Shaping a minibinder against a Lentzea short-chain dehydrogenase

An arginine on a loop of the target, a short-chain dehydrogenase from Lentzea, offers a binder both a positive charge to pair with and a long side chain to lean against. The starting design, a helical minibinder of 91 residues, meets it with glutamates and an aromatic ring. All structures and shifts in binding described here are computed, and none has been measured.

Target sequence: MLAGCAQVLTARGWRVVLPSRTQPLMADDGPGRAARASISRGHRPTWVRADWAKPAELASEVEYELQGKPVNLLVAWVHTTYRANVLQAVHHLLAEGAPVVEVHTCAPVPDPVLPNPTQQVLLGHFSHDAAQRTSRAVLEAVERALEGRAPSLHYEDAR

Starting binder: SLLDTVQNVLPQMKEFLQEVKKLPHPVFAGNKKKLKKIVKEFKKLVGQFKKAVEKGDDKKADKVYAKMIAVQAQYDMVEMDVMRKMHALSQ

The predicted pose of the binder on its target:
């Protein structure tokens, strides 16, 4: 779901780690995208196979991948059921004051889990045809988080 | 390679389908049916992608790859729904 965001952030120079159960397919990796892929070949998101229903194992896998480097930005699209446990499990990996972006698909938007500066994105009716708009909405929230803005963004992808 | 990546995603989806098939509670019946359909469609697209790559038909390969991304998004939604239900039943 966040593969498009991960590719944009990687192209902007971020070291991106993607924990998920299945390897996300990246739109920019397609065969007709070879010229763009060659520009960013040394900067690809790193998939880490992990399950957010097992937050301690997820945190350990991410920590191993980071090799002692702190997380300077956390973007979390985790089911509401597991959200608090996952965010709490990875909290110790965050740099001091590192911003958080939380992505939600259902209202009402809950209070942030972590004390870190948090931007919240509500996706109204997520659809597969809206994947590009979803990535754009999340990236706009990332930009606000990096600028130190606090307010939640209400986003609906039904048009 | 991209073909290797695409080929590896299919068994990851099948692994989850096998986990869901073991769930006896009737709340998962719809999820099981949806996952079977998604895995079948993704498997078909993997075959089409492989053929297009082997022929060097980049336009066809790109079109099939876009469909694979869409099917993976459908898979992700079903996975999230199953995980939600599993957690609710474990409370």
């Amino acid at each position: 779901m966040l593969a498009g965001c991960a590719q944009v952030l990687t192209a902007r120079g971020w070291r991106v780690v993607l924990p998920s159960r299945t390897q996300p397919l990246m739109a920019d990796d397609g065969p007709g995208r070879a010229a763009r892929a060659s520009i960013s070949r040394g900067h690809r998101p790193t998939w880490v196979r992990a399950d957010w229903a097992k937050p301690a194992e997820l945190a350990s896998e991410v920590e191993y991948e980071l090799q002692g480097k702190p997380v300077n930005l956390l973007v979390a699209w985790v089911h509401t059921t597991y959200r608090a446990n996952v965010l709490q499990a990875v909290h110790h990996l965050l740099a001091e004051g590192a911003p958080v972006v939380e992505v939600h698909t259902c209202a009402p938007v809950p209070d942030p889990v972590l004390p870190n500066p948090t931007q919240q994105v509500l996706l109204g009716h997520f659809s597969h045809d809206a994947a590009q708009r979803t990535s754009r909405a999340v990236l706009e929230a990332v930009e606000r988080a990096l600028e130190g803005r606090a307010p939640s963004l209400h986003y609906e992808d039904a048009r | 390679s991209l073909l290797d990546t695409v080929q590896n995603v299919l068994p990851q989806m099948k692994e989850f389908l096998q986990e869901v098939k073991k769930l006896p509670h009737p709340v998962f019946a719809g999820n099981k049916k949806k996952l079977k359909k998604i895995v079948k469609e993704f498997k078909k697209l993997v075959g089409q992608f492989k053929k297009a790559v082997e022929k060097g038909d980049d336009k066809k390969a790109d079109k099939v790859y876009a469909k694979m991304i869409a099917v993976q998004a459908q898979y992700d939604m079903v996975e999230m729904d199953v995980m939600r239900k599993m957690h609710a039943l474990s409370q």

Binder helix 1 runs along the target loop containing that arginine, R21, and helix 2 touches the same loop at L25 and P31. Helix 3 follows this loop and continues to target W52 and Y82. Every change is made to the binder, and each mutant is built on and compared with the baseline, the best design so far.

Would you expect D58W with M83A to loosen the binder's hold?

Prediction: No, the hold tightens. In helix 3, D58 only grazes target P31, whereas tryptophan rests against it, a pairing that suits proline's ring. Alanine at 83 still touches target W52 and Y82 but loses a backbone hydrogen bond to Y82. The tryptophan may supply the gain, though neither change is tested alone. Both enter the baseline.

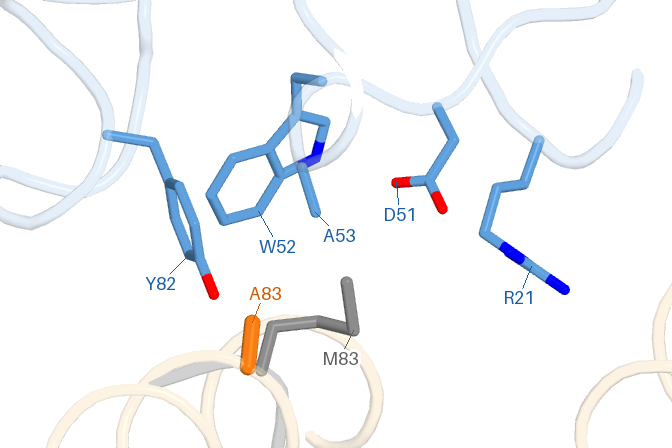
M83A, with the old side chain gray, the new one orange, and target residues including W52 and Y82 blue. Throughout, dashed lines are the polar contacts of just the one model drawn; only those that persist from model to model count as bonds in the text.

Does the mutant with F16Y and H87F bind less or more avidly than the baseline?

Prediction: More avidly. Tyrosine in helix 1 lies against target R21, as phenylalanine does. Near the end of helix 3, F87 trades histidine's contact with target T81 for A53, P55, Y82 and N85. A nonpolar ring plausibly suits this partly hydrophobic patch, but the credit belongs to the pair, and both are kept.

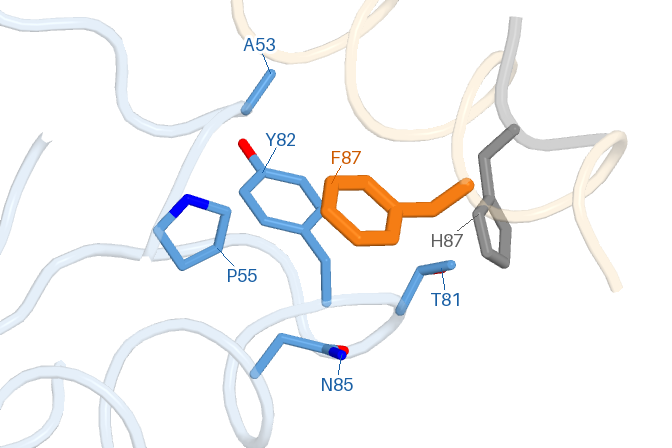
H87F beside target A53, P55, T81, Y82 and N85.

Is there any binding benefit from L2N with Y16V?

Prediction: None, they are a large liability. N2 gains a hydrogen bond to the backbone of target D29 but lacks leucine's contact with G30. V16 still touches target R21, presumably covering less of it than a ring can. Binder V9, Y65 and D76 also lose contacts, suggesting poorer packing overall. The baseline stays.

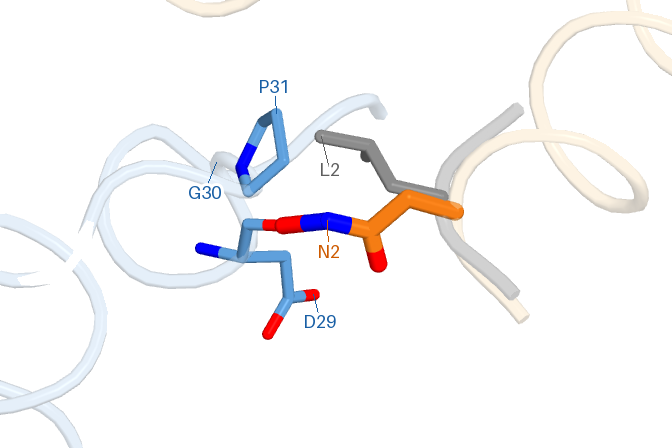
L2N beside target D29, G30 and P31.

Does the mutant with L2V, E19D and R84F bind less well than the baseline?

Prediction: Yes, far less well. V2 keeps target D29 and loses G30, while F84 keeps target H79 and loses T81. D19, though shorter, preserves the salt bridge to target R21. Thinner packing at both ends of the interface may be the cost, and all three changes are dropped.

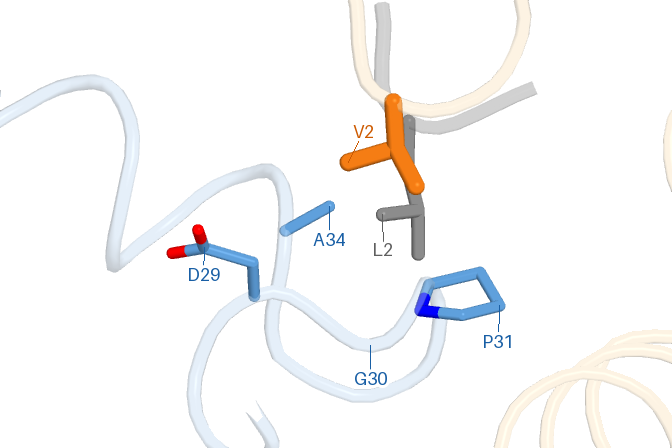
L2V near target D29, G30, P31 and A34.

Do Y65G, Q74H and R84M make the binder bind better?

Prediction: No, it binds far worse. Y65 in helix 3 lies across target L25, M26, G30 and P31 and hydrogen-bonds to the M26 backbone. Glycine loses all of this and also tends to destabilize helices. H74 gains target H128, and M84 loses target T81. The missing tyrosine is the likeliest cause, although it is not isolated. Nothing carries forward.

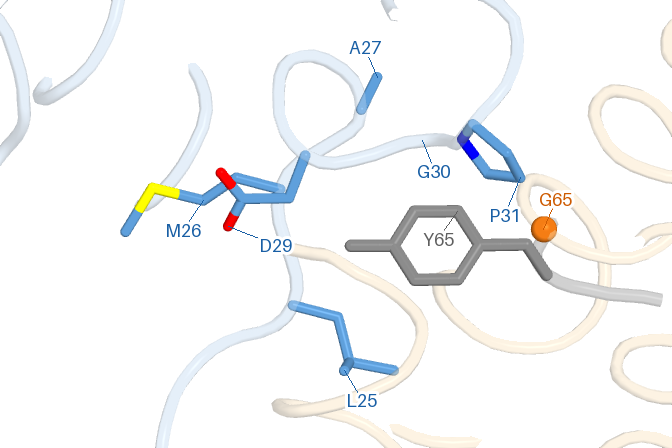
Y65G against the target loop, including L25, M26, G30 and P31.

Would you expect D62V with E79L to weaken the binder's grip?

Prediction: Yes, greatly. V62 touches target P31 but gives up aspartate's hydrogen bond to the G32 backbone. L79 still leans on target R21, now without a negative charge, and binder E19 loses its salt bridge to that arginine. Nonpolar contact seems a poor exchange for these polar interactions, and the baseline stands.

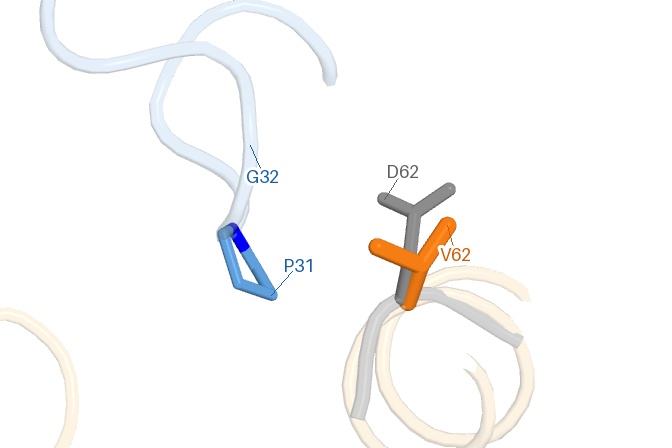
D62V beside target P31 and G32.

With I69M, Q72Y and E79W, is binding less or more avid?

Prediction: Far less avid. The mutant cannot be placed reliably on the target, so its contacts are unknown. In the baseline, Q72 hydrogen-bonds to target T22 and the backbone of Q23 and L25, I69 touches target L25 and A27, and E79 meets target R21. Bulky rings may disrupt this close fit. The changes are discarded.

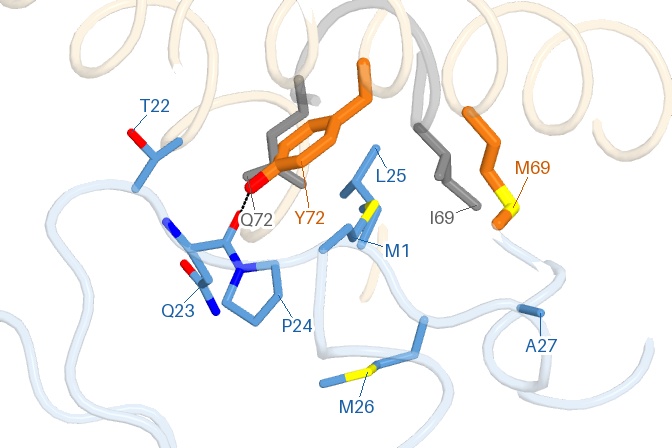
Q72Y and I69M with target residues including T22, Q23, L25 and A27.

Does binding gain anything from E15Y, Y16E and Y65M?

Prediction: No, it suffers badly. No trustworthy bound arrangement emerges, leaving only the old contacts as clues. The changes remove the acid paired with target R49, the ring against target R21, and the tyrosine bonded to the target M26 backbone. Any of these losses could matter, and the baseline remains.

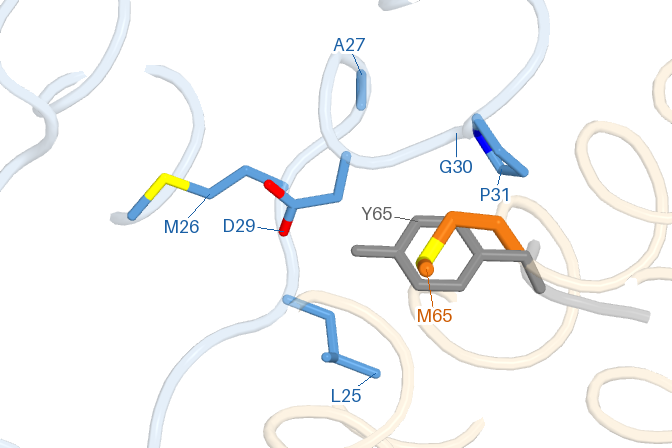
Y65M near target L25, M26, G30 and P31.

Is the mutant with F49L and Y65W a poorer binder than the baseline?

Prediction: Yes, it binds less well. W65 keeps the hydrogen bond to the target M26 backbone and much of the loop packing, which may explain why the loss is milder than in the other mutants at 65 so far. However, L49 in helix 2 scarcely reaches target P31, where phenylalanine makes steady contact, and binder Q72 loses its packing against target L25. Neither change is kept.

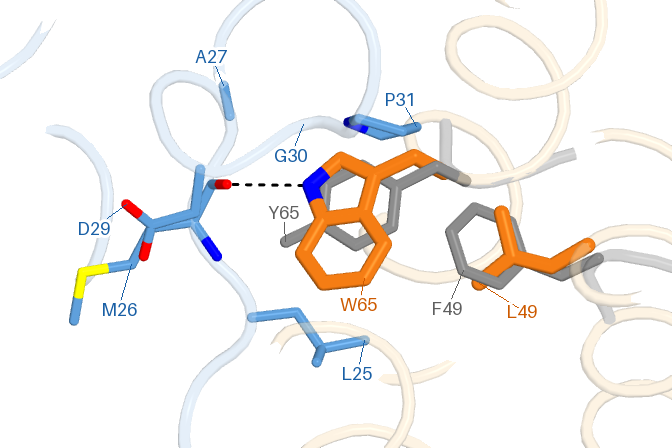
Y65W and F49L beside target L25, M26, D29, G30 and P31.

Do V6I, E19Q and M80L improve binding?

Prediction: No, binding falls sharply. Position 6 only brushes target L25 either way, and L80 settles against target W77 and F126 where methionine makes glancing contacts. Q19 replaces the salt bridge to target R21 with a hydrogen bond, and binder E79 loses its packing there too. A weaker hold on the arginine may outweigh the new packing. The baseline is unchanged.

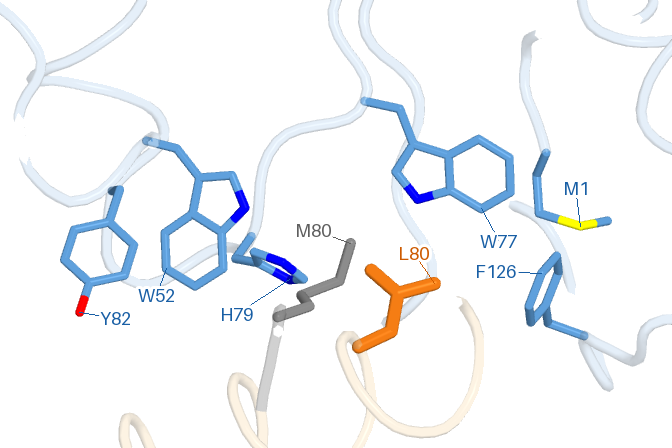
M80L among target M1, W52, W77, H79, Y82 and F126.

Would you expect E15V with Y65E to loosen the hold on the target?

Prediction: Yes, severely. The modelled complex is too uncertain to show new contacts. Valine cannot reproduce the salt bridge from E15 to target R49, and glutamate puts a charge where Y65 covers a largely nonpolar stretch of target loop. Either could be responsible, and both are dropped.

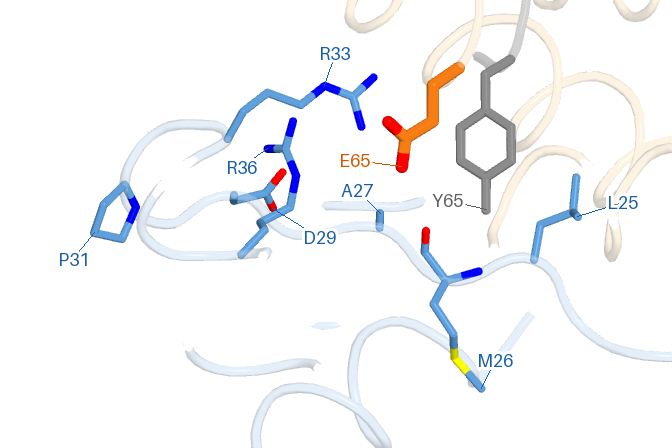
Y65E with target residues including L25, M26, D29 and P31.

Does the mutant with K63E, A83M and M86K bind less or more avidly?

Prediction: More avidly. The restored M83 reaches target W52, A53 and Y82, whereas the baseline's alanine touches only Y82, although binder F87 gives up target A53 and P55. Flexible methionine plausibly fits well among aromatic rings. Positions 63 and 86 have no lasting target contact before or after, but could act through charge or helix stability. Since M83A also appears in an improved mutant, methionine's own contribution is unsettled. All three changes join the baseline.

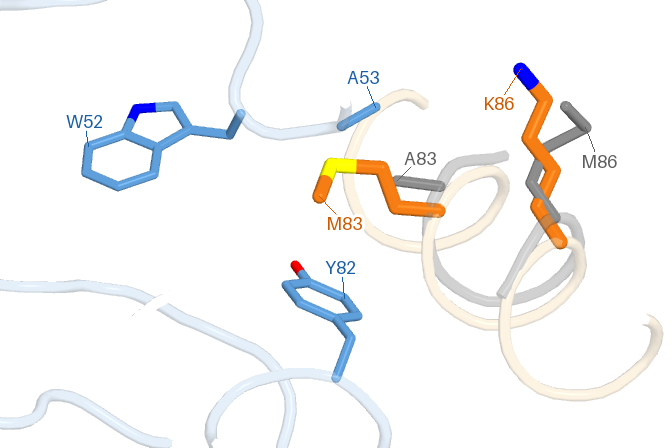
A83M and M86K with target W52, A53 and Y82.

Is there a binding benefit from D62Y with I69K?

Prediction: None, and the penalty is large. Y62 adds target G30 to its position's contact with P31, while K69 keeps target L25 but loses A27. Placing lysine's charge beside these nonpolar residues may cost more than the added ring earns. The baseline stays.

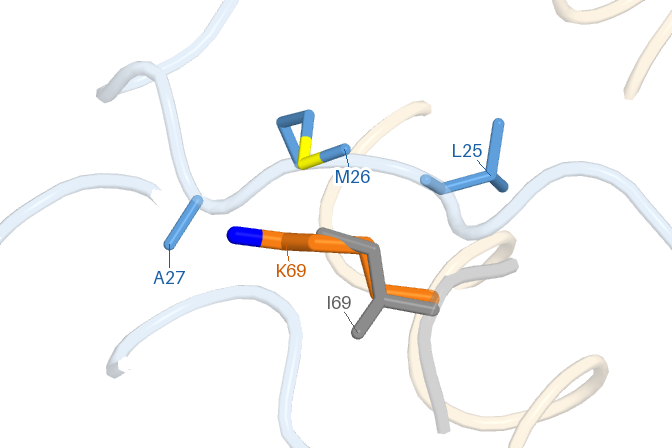
I69K beside target L25, M26 and A27.

Does the mutant with A66N, E79M and R84L bind less well?

Prediction: Yes, much less well. N66 loses only a faint touch on target H128. M79 stays against target R21 and removes a charge close to target D51, which might help, but binder E19 again loses its salt bridge. L84 retains target H79 without arginine's reach to T81 and Y82. These losses probably dominate, and nothing is kept.

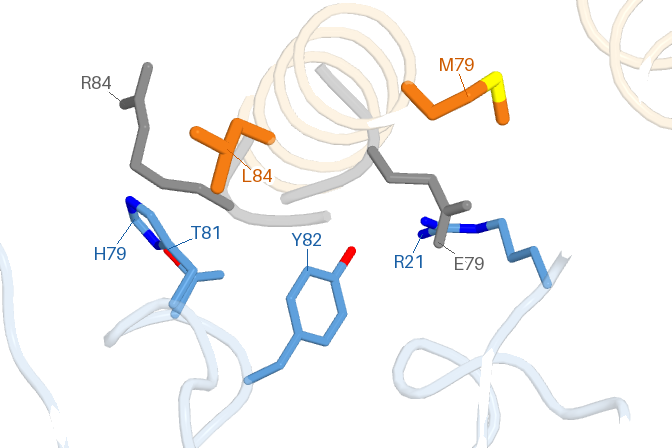
R84L and E79M with target R21, H79, T81 and Y82.

Do M68L, Y75F and R84Q make binding better?

Prediction: No, far worse. Position 68 still only skims target L25, and F75 adds target R21 to its contact with T22. Q84 hydrogen-bonds to target H79 but loses T81 and Y82, while binder M77, M80 and F87 also shed contacts. As with the other replacements at 84, arginine's reach may be what is missing. The baseline stands.

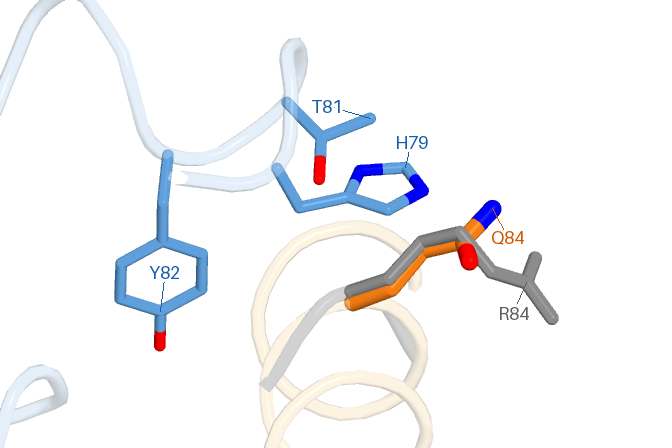
R84Q beside target H79, T81 and Y82.

Would you expect Q12K with F87Y to loosen the binder's hold?

Prediction: Yes, by a wide margin. Q12 rests on target T22 and W47 and hydrogen-bonds to the Q23 backbone. Lysine forfeits these contacts and brings a positive charge near target R49, where repulsion is likely. Y87 shifts from target Y82 and N85 to T81, so either change may contribute. Neither is kept.

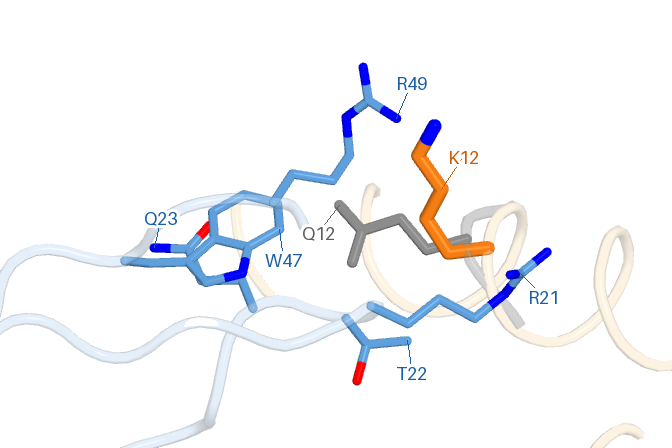
Q12K among target R21, T22, Q23, W47 and R49.

The best design overall carries F16Y, D58W, K63E, M86K and H87F, with position 83 back at its original methionine. It is predicted to bind far better than the start, and its interface is modelled with confidence.

Final binder: SLLDTVQNVLPQMKEYLQEVKKLPHPVFAGNKKKLKKIVKEFKKLVGQFKKAVEKGDWKKADEVYAKMIAVQAQYDMVEMDVMRKKFALSQ

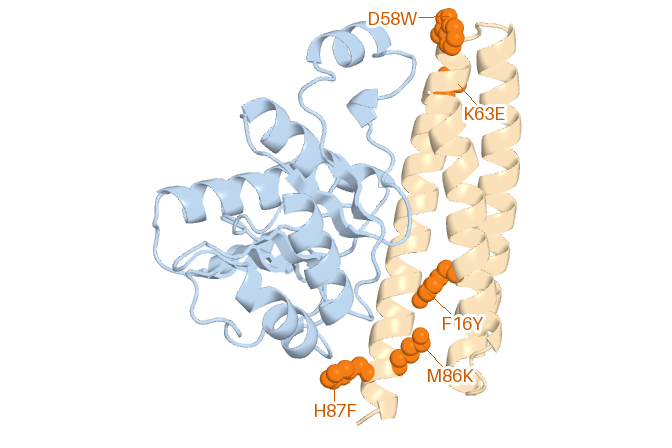
The final complex, with the target pale blue, the binder pale orange and side chains that differ from the start as orange spheres.

What does this target want from a binder? Because every mutant combines changes, the preferences of single positions are inferences. Along the target loop from T22 to P31, the predictions favor glutamines at binder positions 12 and 72 and tyrosine at 65, all hydrogen-bonding to the target backbone, with nonpolar packing from binder L2, F49, W58 and I69. For the target's arginines, they favor binder E15 opposite R49, and binder E19, E79 and a ring at 16 around R21. Near target H79 and Y82, they favor a long arginine at binder position 84 and phenylalanine at 87, with methionine a reasonable choice at 83.

The predictions argue against shrinking the side chains that cover the loop, neutralizing the acids beside the target's arginines, replacing binder R84, crowding position 72, or placing a charge at 12, 65 or 69.